An aspartate on a helix of the target, a bacterial RidA family protein, was the most distinctive residue of this site: a charged side chain among alanines and a leucine, close to loops bearing prolines and phenylalanines. The binder was a nanobody, altered by one or several substitutions at a time, and each variant was compared with the best so far, here called the working design. All structures and changes in binding were computational predictions, and none was observed in an experiment.

Target sequence: MTTRHMPDLGTLDYIPAAAMADLGFSSVVISDGLVFVSGVAPIQGPEFAIVGAGDLGSQCEYVLKVLAGSLESVGSSAREILDITVYLTGTTEIGSKYTEIAPQLAAFVGEDRPTATAVGVTSLFLPEQQIEIRAVAKVSQ

Starting nanobody: EVQLVESGGGVVQPGGSLRLSCVASRIAFGYKSMAWYRQTPGNQRDWLATILGKGSTFYADSVKGRFTVSRDNAKNTVYLQMNSLRPEDTALYYCRDFLDDYWGQGTLVTVSS

The predicted pose of the binder on its target:
């Protein structure tokens, strides 16, 4: 059975559900106990305001809060993440950018470390966006 | 690549109405997400309204119920219908392609008795 969710994340004020629908995606899809989370971007509200412009750490912090909230809204958590993909803008020094935010990721996933990929891209959804994180998790038992 | 040109600004009395237009050049406008902003001297640009590619609209609380954003894809045009105008709506009005970060030059709206 497959379900689709666009949770209300309260004061995080993420992308509105109606906007995601218009853009053609769901925030979360659950199928057969697996939780697929769309790439989370540092974007607030119906104005699509960038969070943490010019500050990779601040963008990462917000993205992880949204990811946590999205997982929790459907009965999952960071501990249930199986796989993470980290998209970083840039053509060089992607290892250094990853290392910059690695402490935030480590604190977020704890001891249940998922499989991971980090990759450089020329651009993301917003012009000032430096990071996007996609995750696959399982539903909590 | 995309050029945006606002028009329709002018002087109007309080309580009046005005319709702004934003015309895009070059590429079909109908899938682009567009927004309207305004700016008074010495202040940041304030977001007013967003219209997404499939027609979903969103409004800032300060203009909700008074302003309506719409689009005519055949004319590559986005509109801002402004009703019940107040002196505090006096500003330079911009349209924006916020995903690709293109701005128009602005059109001036003055609301005064």
């Amino acid at each position: 059975m497959t379900t689709r969710h666009m949770p209300d994340l309260g004061t995080l004020d993420y992308i509105p559900a109606a906007a995601m629908a218009d853009l053609g995606f769901s925030s979360v899809v659950i199928s057969d106990g697996l939780v697929f989370v769309s790439g989370v971007a540092p974007i607030q509200g119906p104005e699509f305001a960038i969070v943490g412009a010019g500050d990779l750490g601040s963008q990462c912090e917000y993205v992880l809060k949204v990811l946590a909230g999205s997982l929790e809204s459907v009965g999952s958590s960071a501990r249930e993440i199986l796989d993470i993909t980290v998209y970083l803008t840039g053509t060089t020094e992607i290892g250094s950018k990853y290392t910059e935010i690695a402490p935030q990721l480590a604190a977020f996933v704890g001891e249940d470390r998922p499989t991971a990929t980090a990759v450089g891209v020329t651009s993301l959804f917003l012009p000032e966006q430096q990071i996007e994180i996609r995750a696959v998790a399982k539903v909590s038992q | 690549e995309v050029q945006l040109v606002e028009s329709g600004g002018g002087v109007v009395q309080p309580g009046g109405s005005l319709r702004l237009s934003c015309v895009a050049s070059r590429i079909a406008f109908g899938y682009k997400s567009m927004a309207w902003y305004r700016q008074t001297p010495g202040n940041q640009r304030d977001w007013l309204a967003t219209i997404l590619g499939k027609g979903s609209t969103f409004y800032a609380d300060s203009v909700k119920g008074r302003f309506t954003v719409s689009r005519d894809n055949a004319k590559n045009t986005v509109y801002l219908q402004m009703n019940s105008l107040r002196p505090e709506d006096t500003a330079l009005y911009y349209c924006r392609d916020f995903l690709d970060d293109y701005w128009g030059q602005g059109t001036l709206v003055t609301v005064s008795s």

Residues were numbered sequentially along each chain, without an antibody numbering scheme. At the start, the binder's CDR2 loop gathered around that aspartate, Asp22, hydrogen bonding to it through the backbone of Gly53, Lys54, Gly55 and Ser56, and through the Ser56 side chain. Nearby, the binder's Leu52 and Phe58 lay against the same helix, while Thr50 and the framework residue Trp47 met the target loop at Pro46. In CDR3, Phe98, Leu99 and Asp101 rested on the target's Phe48, Phe125 and Pro127, respectively.

F98Y, in CDR3, was computed to be strongly negative for binding. The binder's Phe98 had lain against the target's Phe48, but with tyrosine the nanobody could not be placed reliably. Tyrosine adds only a hydroxyl, which may have been crowded or left without a hydrogen-bond partner, although there were no modelled contacts to confirm this.

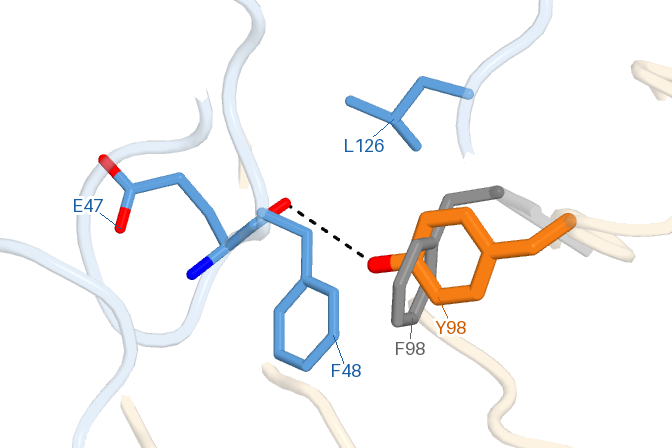
F98Y near the target's Glu47, Phe48 and Leu126, with the old side chain in gray, the new one in orange and target residues in blue. Each close-up shows one of several predicted models, with close polar atoms joined by dashes; a bond that most other predictions lack is treated as absent in the text.

The S56N variant's predicted affinity sank below that of the working design. Ser56 had held the target's Asp22 through both backbone and hydroxyl, whereas Asn56 only grazed Ala18 and Asp22. The neighbouring Gly55 also lost its backbone hydrogen bond. Asparagine can donate hydrogen bonds, but its longer side chain apparently did not fit the geometry of this turn.

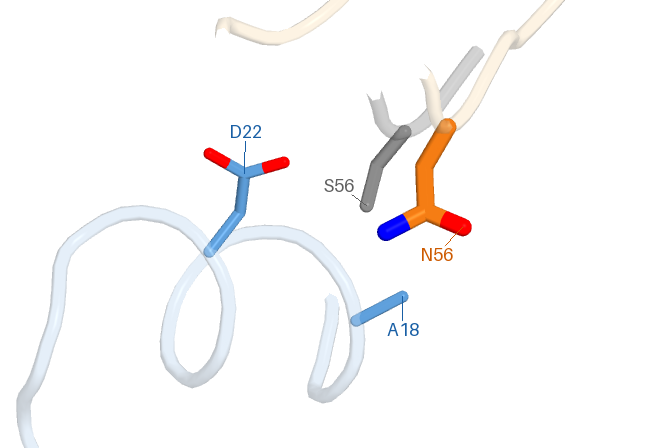
S56N beside the target's Ala18 and Asp22.

As a result of S33N, T50P, F58Y and L99E together, predicted affinity decreased sharply, and no dependable binding position emerged. In CDR1, Ser33 had only brushed the target's Leu23, but the other positions had firmer roles. Proline removed the Thr50 hydroxyl that could bond to the Pro46 backbone, while tyrosine and glutamate brought polar groups to nonpolar contacts around Pro16 and Phe125. Any of these could have contributed.

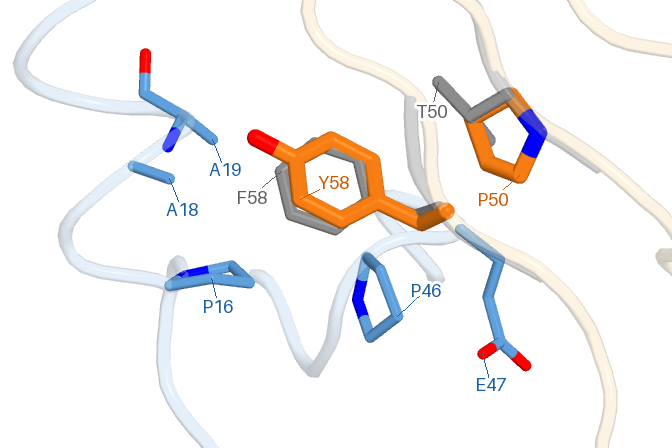
F58Y and T50P laid onto the earlier design's pose, with the target's Pro16, Ala18, Ala19, Pro46 and Glu47.

With L52F, the nanobody was predicted to bind about as strongly as the working design. Phe52 kept leucine's contacts with the target's Ala19 and Asp22 and reached on to Leu23 and Phe48. The binder's Phe98 also gained contact with Glu47, and Leu99 with Phe48, but Thr50 lost its hydrogen bond to Pro46. The extra packing and the lost bond may have cancelled out, and Leu52 was retained.

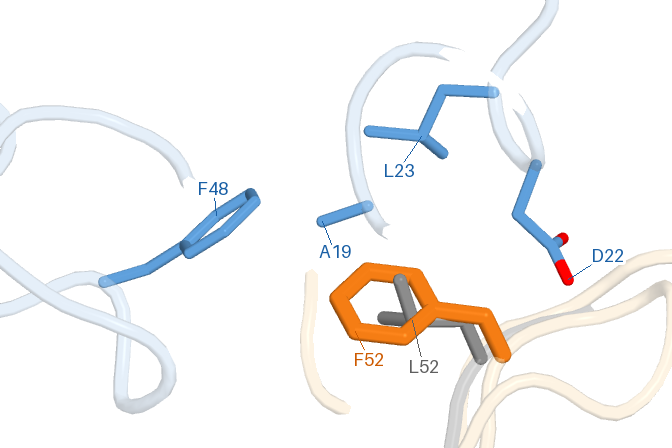
L52F among the target's Ala19, Asp22, Leu23 and Phe48.

In the variant combining T50Y, S56V, L99V and D101R, the modelled association was much weaker than in the working design. No trustworthy complex was obtained. The set put a bulky ring beside the target's Pro46, removed the hydroxyl serving Asp22, shortened the side chain on Phe125 and reversed the charge next to Pro127. With so many contacts altered at once, the loss could not be assigned to one.

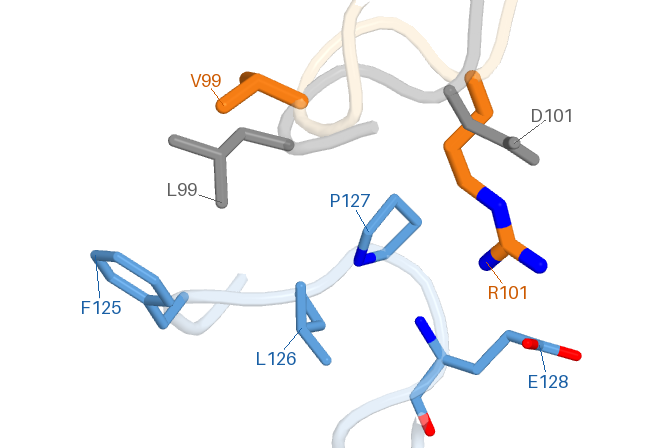
L99V and D101R laid onto the earlier design's pose, near the target's Phe125, Leu126, Pro127 and Glu128.

Modelled together, L52E, F98K, L99M and D101S appeared to impair binding severely, again leaving its geometry uncertain. Glu52 would have brought a negative charge close to the target's Asp22, and Lys98 a positive one to the ring of Phe48. Both seemed poor replacements for hydrophobic residues, though their effects were inseparable from the changes facing Phe125 and Pro127.

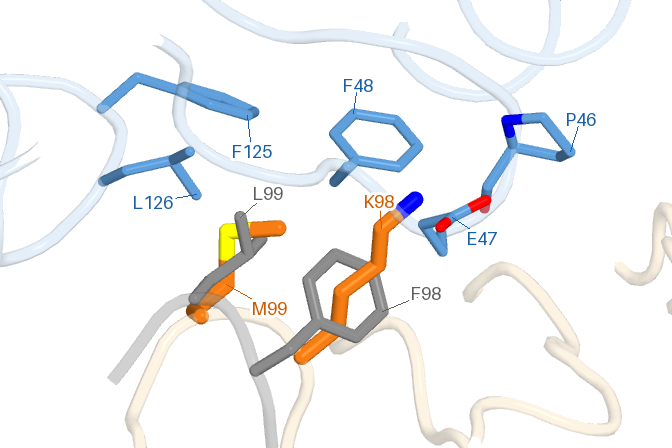
F98K and L99M laid onto the earlier design's pose, with the target's Pro46, Glu47, Phe48, Phe125 and Leu126.

The combination of T50L, L52F, G55D and F98Y was computed to be heavily negative for binding, and the nanobody found no convincing placement. L52F had been neutral alone, whereas F98Y had been enough to cause such a loss. In addition, Leu50 lacked a hydroxyl for the target's Pro46 backbone, and Asp55 put a like charge in the turn around Asp22. Whether those did further harm could not be told.

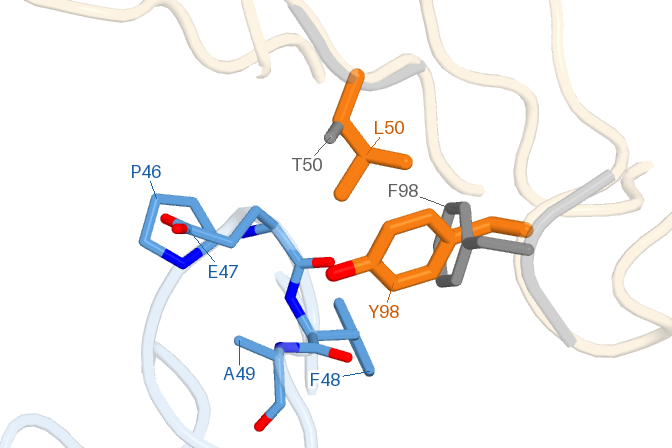
F98Y and T50L laid onto the earlier design's pose, beside the target's Pro46, Glu47, Phe48 and Ala49.

The S56T variant's predicted affinity rose above that of the working design. Threonine preserved serine's backbone and side-chain hydrogen bonds to the target's Asp22 and also settled against Ala18. Its extra methyl group probably supplied that nonpolar contact while leaving the hydroxyl in place, a combination asparagine had not offered. This variant became the working design.

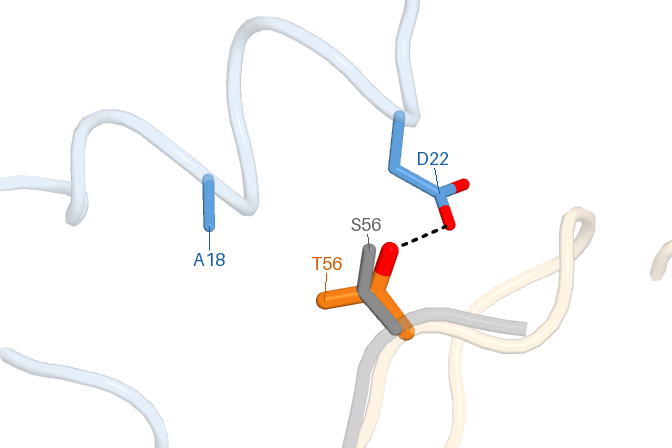
S56T with the target's Ala18 and Asp22.

Following K54R, in CDR2, predicted affinity held. Like lysine, arginine lay against the target's Asp22 and bonded to it through the backbone. Exchanging one long, positive side chain for another added no contact, so Lys54 stayed.

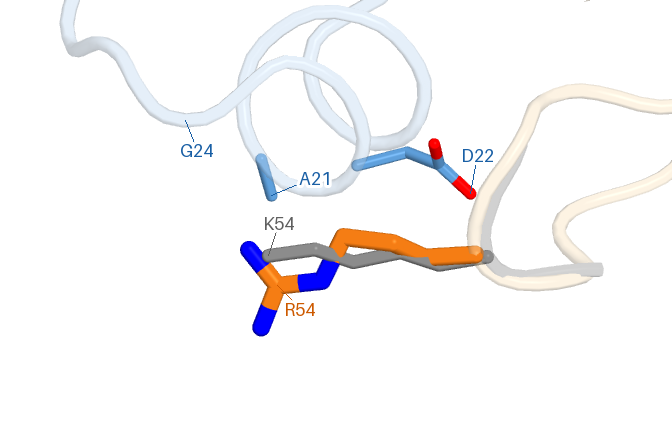
K54R near the target's Ala21, Asp22 and Gly24.

A nanobody carrying K54W, T56V, F98G and D101F was predicted to bind far more weakly than the working design. It also sat differently on the target. Trp54 met Phe125 instead of Asp22, Val56 and Phe101 made no lasting contact, and Gly98 traded the contact with Phe48 for a faint one with the target's Ala49 and Ile50. Stripping away both the hydroxyl at 56 and the ring at 98 may have helped dislodge the original arrangement.

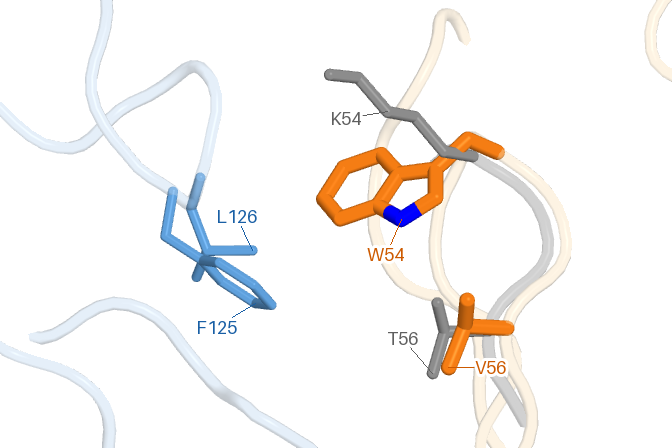
T56V and K54W, with the old binder laid onto the new pose, near the target's Phe125 and Leu126.

In the D101N variant, the modelled association was about as strong as in the working design. Asn101 rested on the target's Pro127 just as aspartate had. The two side chains have similar shapes, and proline offers no charge to pair with, so the negative charge seemed dispensable. The substitution was not carried forward.

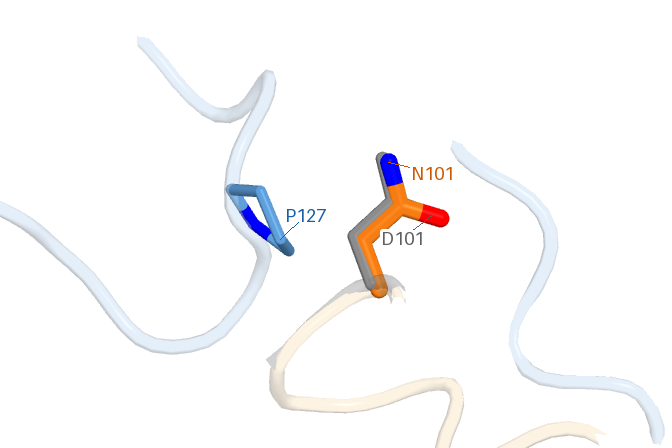
D101N beside the target's Pro127.

When K54R, F98V, L99N and D101N were modelled together, they appeared to impair binding greatly, and no reliable complex formed. K54R and D101N had each been harmless alone. Suspicion therefore fell on the smaller side chain facing the target's Phe48, the polar one facing Phe125, or their combination.

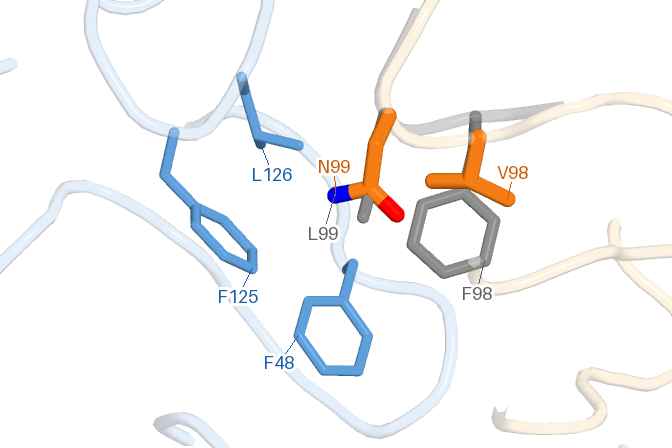
L99N and F98V laid onto the earlier design's pose, with the target's Phe48, Phe125 and Leu126.

F58L, L99N, D100G and D101G were jointly computed to be strongly negative for binding. Phe58 had spanned the target's Pro16, Ala18, Ala19 and Pro46, but leucine reached only Pro46. Asn99 scarcely met Phe125, the glycines gave up contact with Pro127, and Thr50 lost its hydrogen bond. The interface thinned in several places, suggesting that the broad ring at 58 and the hydrophobic residue at 99 had been useful, although neither was tested alone.

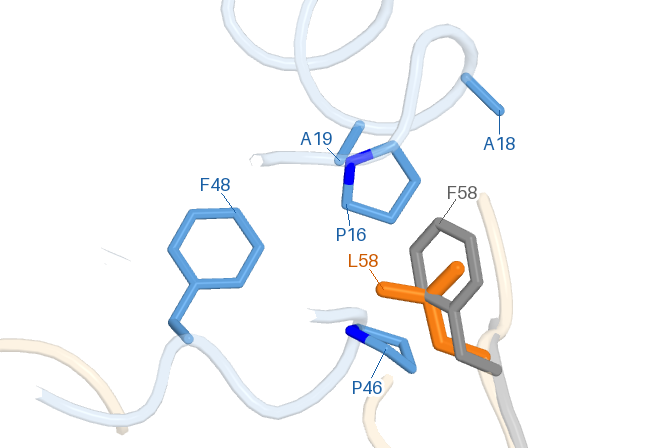
F58L among the target's Pro16, Ala18, Ala19, Pro46 and Phe48.

The T56I variant's predicted affinity fell far below that of the working design. The contacts of Thr56 with the target's Ala18 and Asp22 gave way to a complex too uncertain to interpret. Isoleucine branches like threonine but is larger and has no hydroxyl, so the earlier gain probably depended on adding a little bulk while keeping the hydrogen bond.

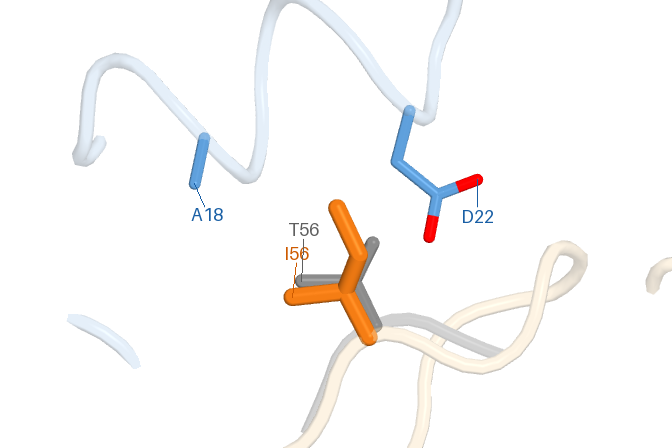
T56I beside the target's Ala18 and Asp22.

As a result of S33I, G53P, K54R and F98V, predicted affinity increased. Ser33 had made no steady contact in the working design, whereas Ile33 nestled against the target's Leu23 and Phe48. Pro53 exchanged glycine's backbone hydrogen bond to Asp22 for contact with Leu23, which the binder's Leu52 now touched too. Arg54 kept lysine's contacts and added hydrogen bonds to the backbone of Ala21 and Asp22. Meanwhile CDR3 loosened: Val98 only skimmed Glu47, Phe48 and Leu126, and Asp101 eased away from Pro127.

Better coverage of the hydrophobic patch at Leu23 and Phe48 plausibly outweighed those losses, but no single substitution could be credited. Since Val98 was tolerated here, L99N looked the likelier problem in the earlier variant containing both. All four substitutions entered the working design.

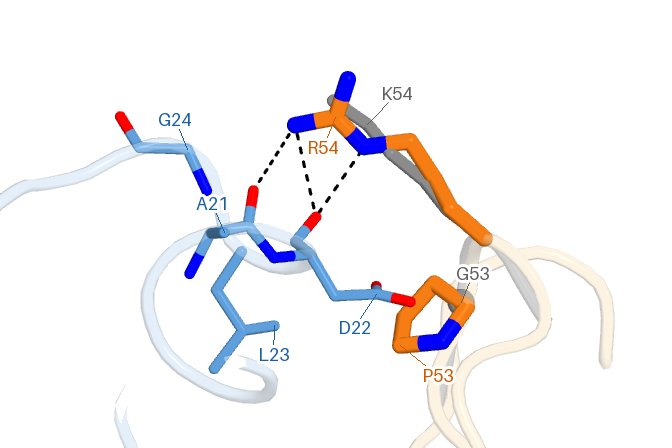
K54R and G53P with the target's Ala21, Asp22, Leu23 and Gly24.

With P53R, T56I, R96Y and D101N, the nanobody was predicted to bind more weakly than the working design. Arg53 abandoned the target's Leu23 and only brushed Asp22, while Ile56 touched Asp22 without hydrogen bonding and lost Ala18. The binder's Leu52 slipped off Leu23 and Phe48, and Arg54 lost the bond from its backbone to Asp22. In CDR3, Tyr96 gave up a marginal contact with Glu47 and Asn101 changed little, so the damage probably lay mainly in CDR2.

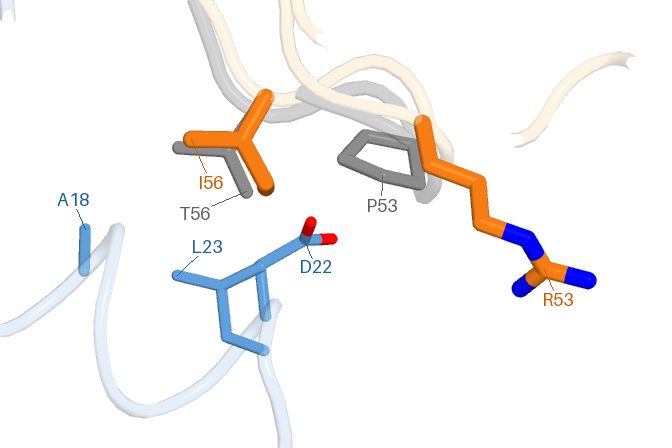
T56I and P53R near the target's Ala18, Asp22 and Leu23.

In the R54K variant, the modelled association was about as strong as in the working design. Lysine lost arginine's hydrogen bonds to the target backbone at Ala21 and Asp22, yet still lay against Asp22 and bonded to it through its own backbone. Those extra bonds evidently counted for little, which pointed to the other substitutions introduced alongside K54R as the source of that gain. Arg54 was retained.

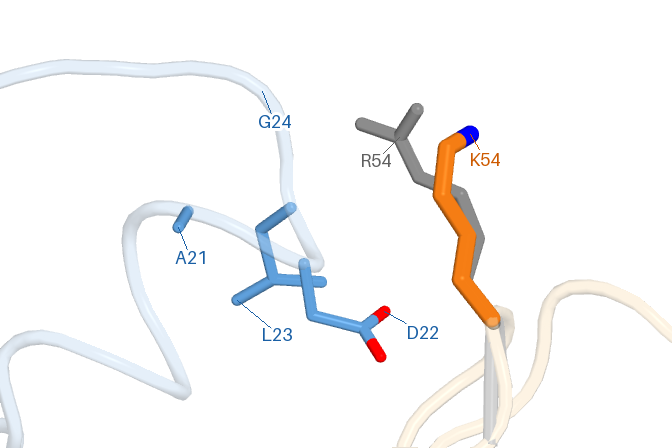
R54K beside the target's Ala21, Asp22, Leu23 and Gly24.

The best design overall carried S33I, G53P, K54R, S56T and F98V. Its interface was modelled with confidence, and it was predicted to bind far better than the starting nanobody.

Final nanobody: EVQLVESGGGVVQPGGSLRLSCVASRIAFGYKIMAWYRQTPGNQRDWLATILPRGTTFYADSVKGRFTVSRDNAKNTVYLQMNSLRPEDTALYYCRDVLDDYWGQGTLVTVSS

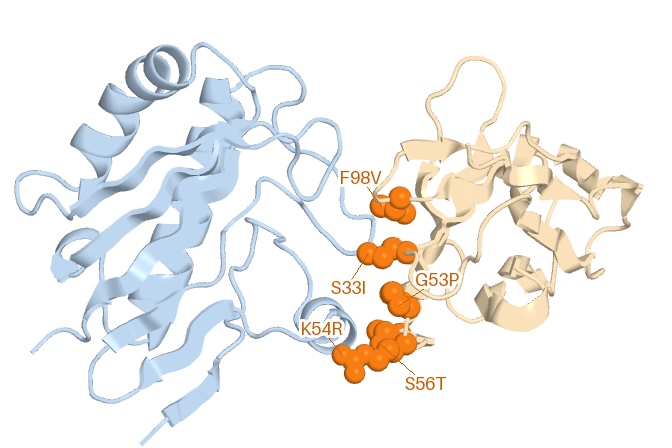
The whole final complex, with the target in pale blue, the binder in pale orange and side chains that differ from the start as orange spheres.

Against this target, the predictions favored a CDR2 turn that hydrogen bonded to Asp22 through the backbone of binder positions 54 to 56, with hydrophobic packing around it. Position 56 needed a small side chain with a hydroxyl, threonine doing best by also reaching Ala18, while lysine and arginine served equally at 54. The target's Leu23 and Phe48 were best covered by Ile33, Leu52 and Pro53 together, with valine tolerated at 98 in that setting. The best design also kept Phe58 across the target's Pro16, Ala18, Ala19 and Pro46, Trp47 and Thr50 at the Pro46 loop, and Leu99 on Phe125, whereas the charge at 101 mattered little. The predictions argued against asparagine or isoleucine at 56 and tyrosine at 98. Less certainly, because the evidence came from combined substitutions, they also disfavored replacing Thr50, shrinking Phe58, or putting polar or charged side chains at 52, 53 and 99.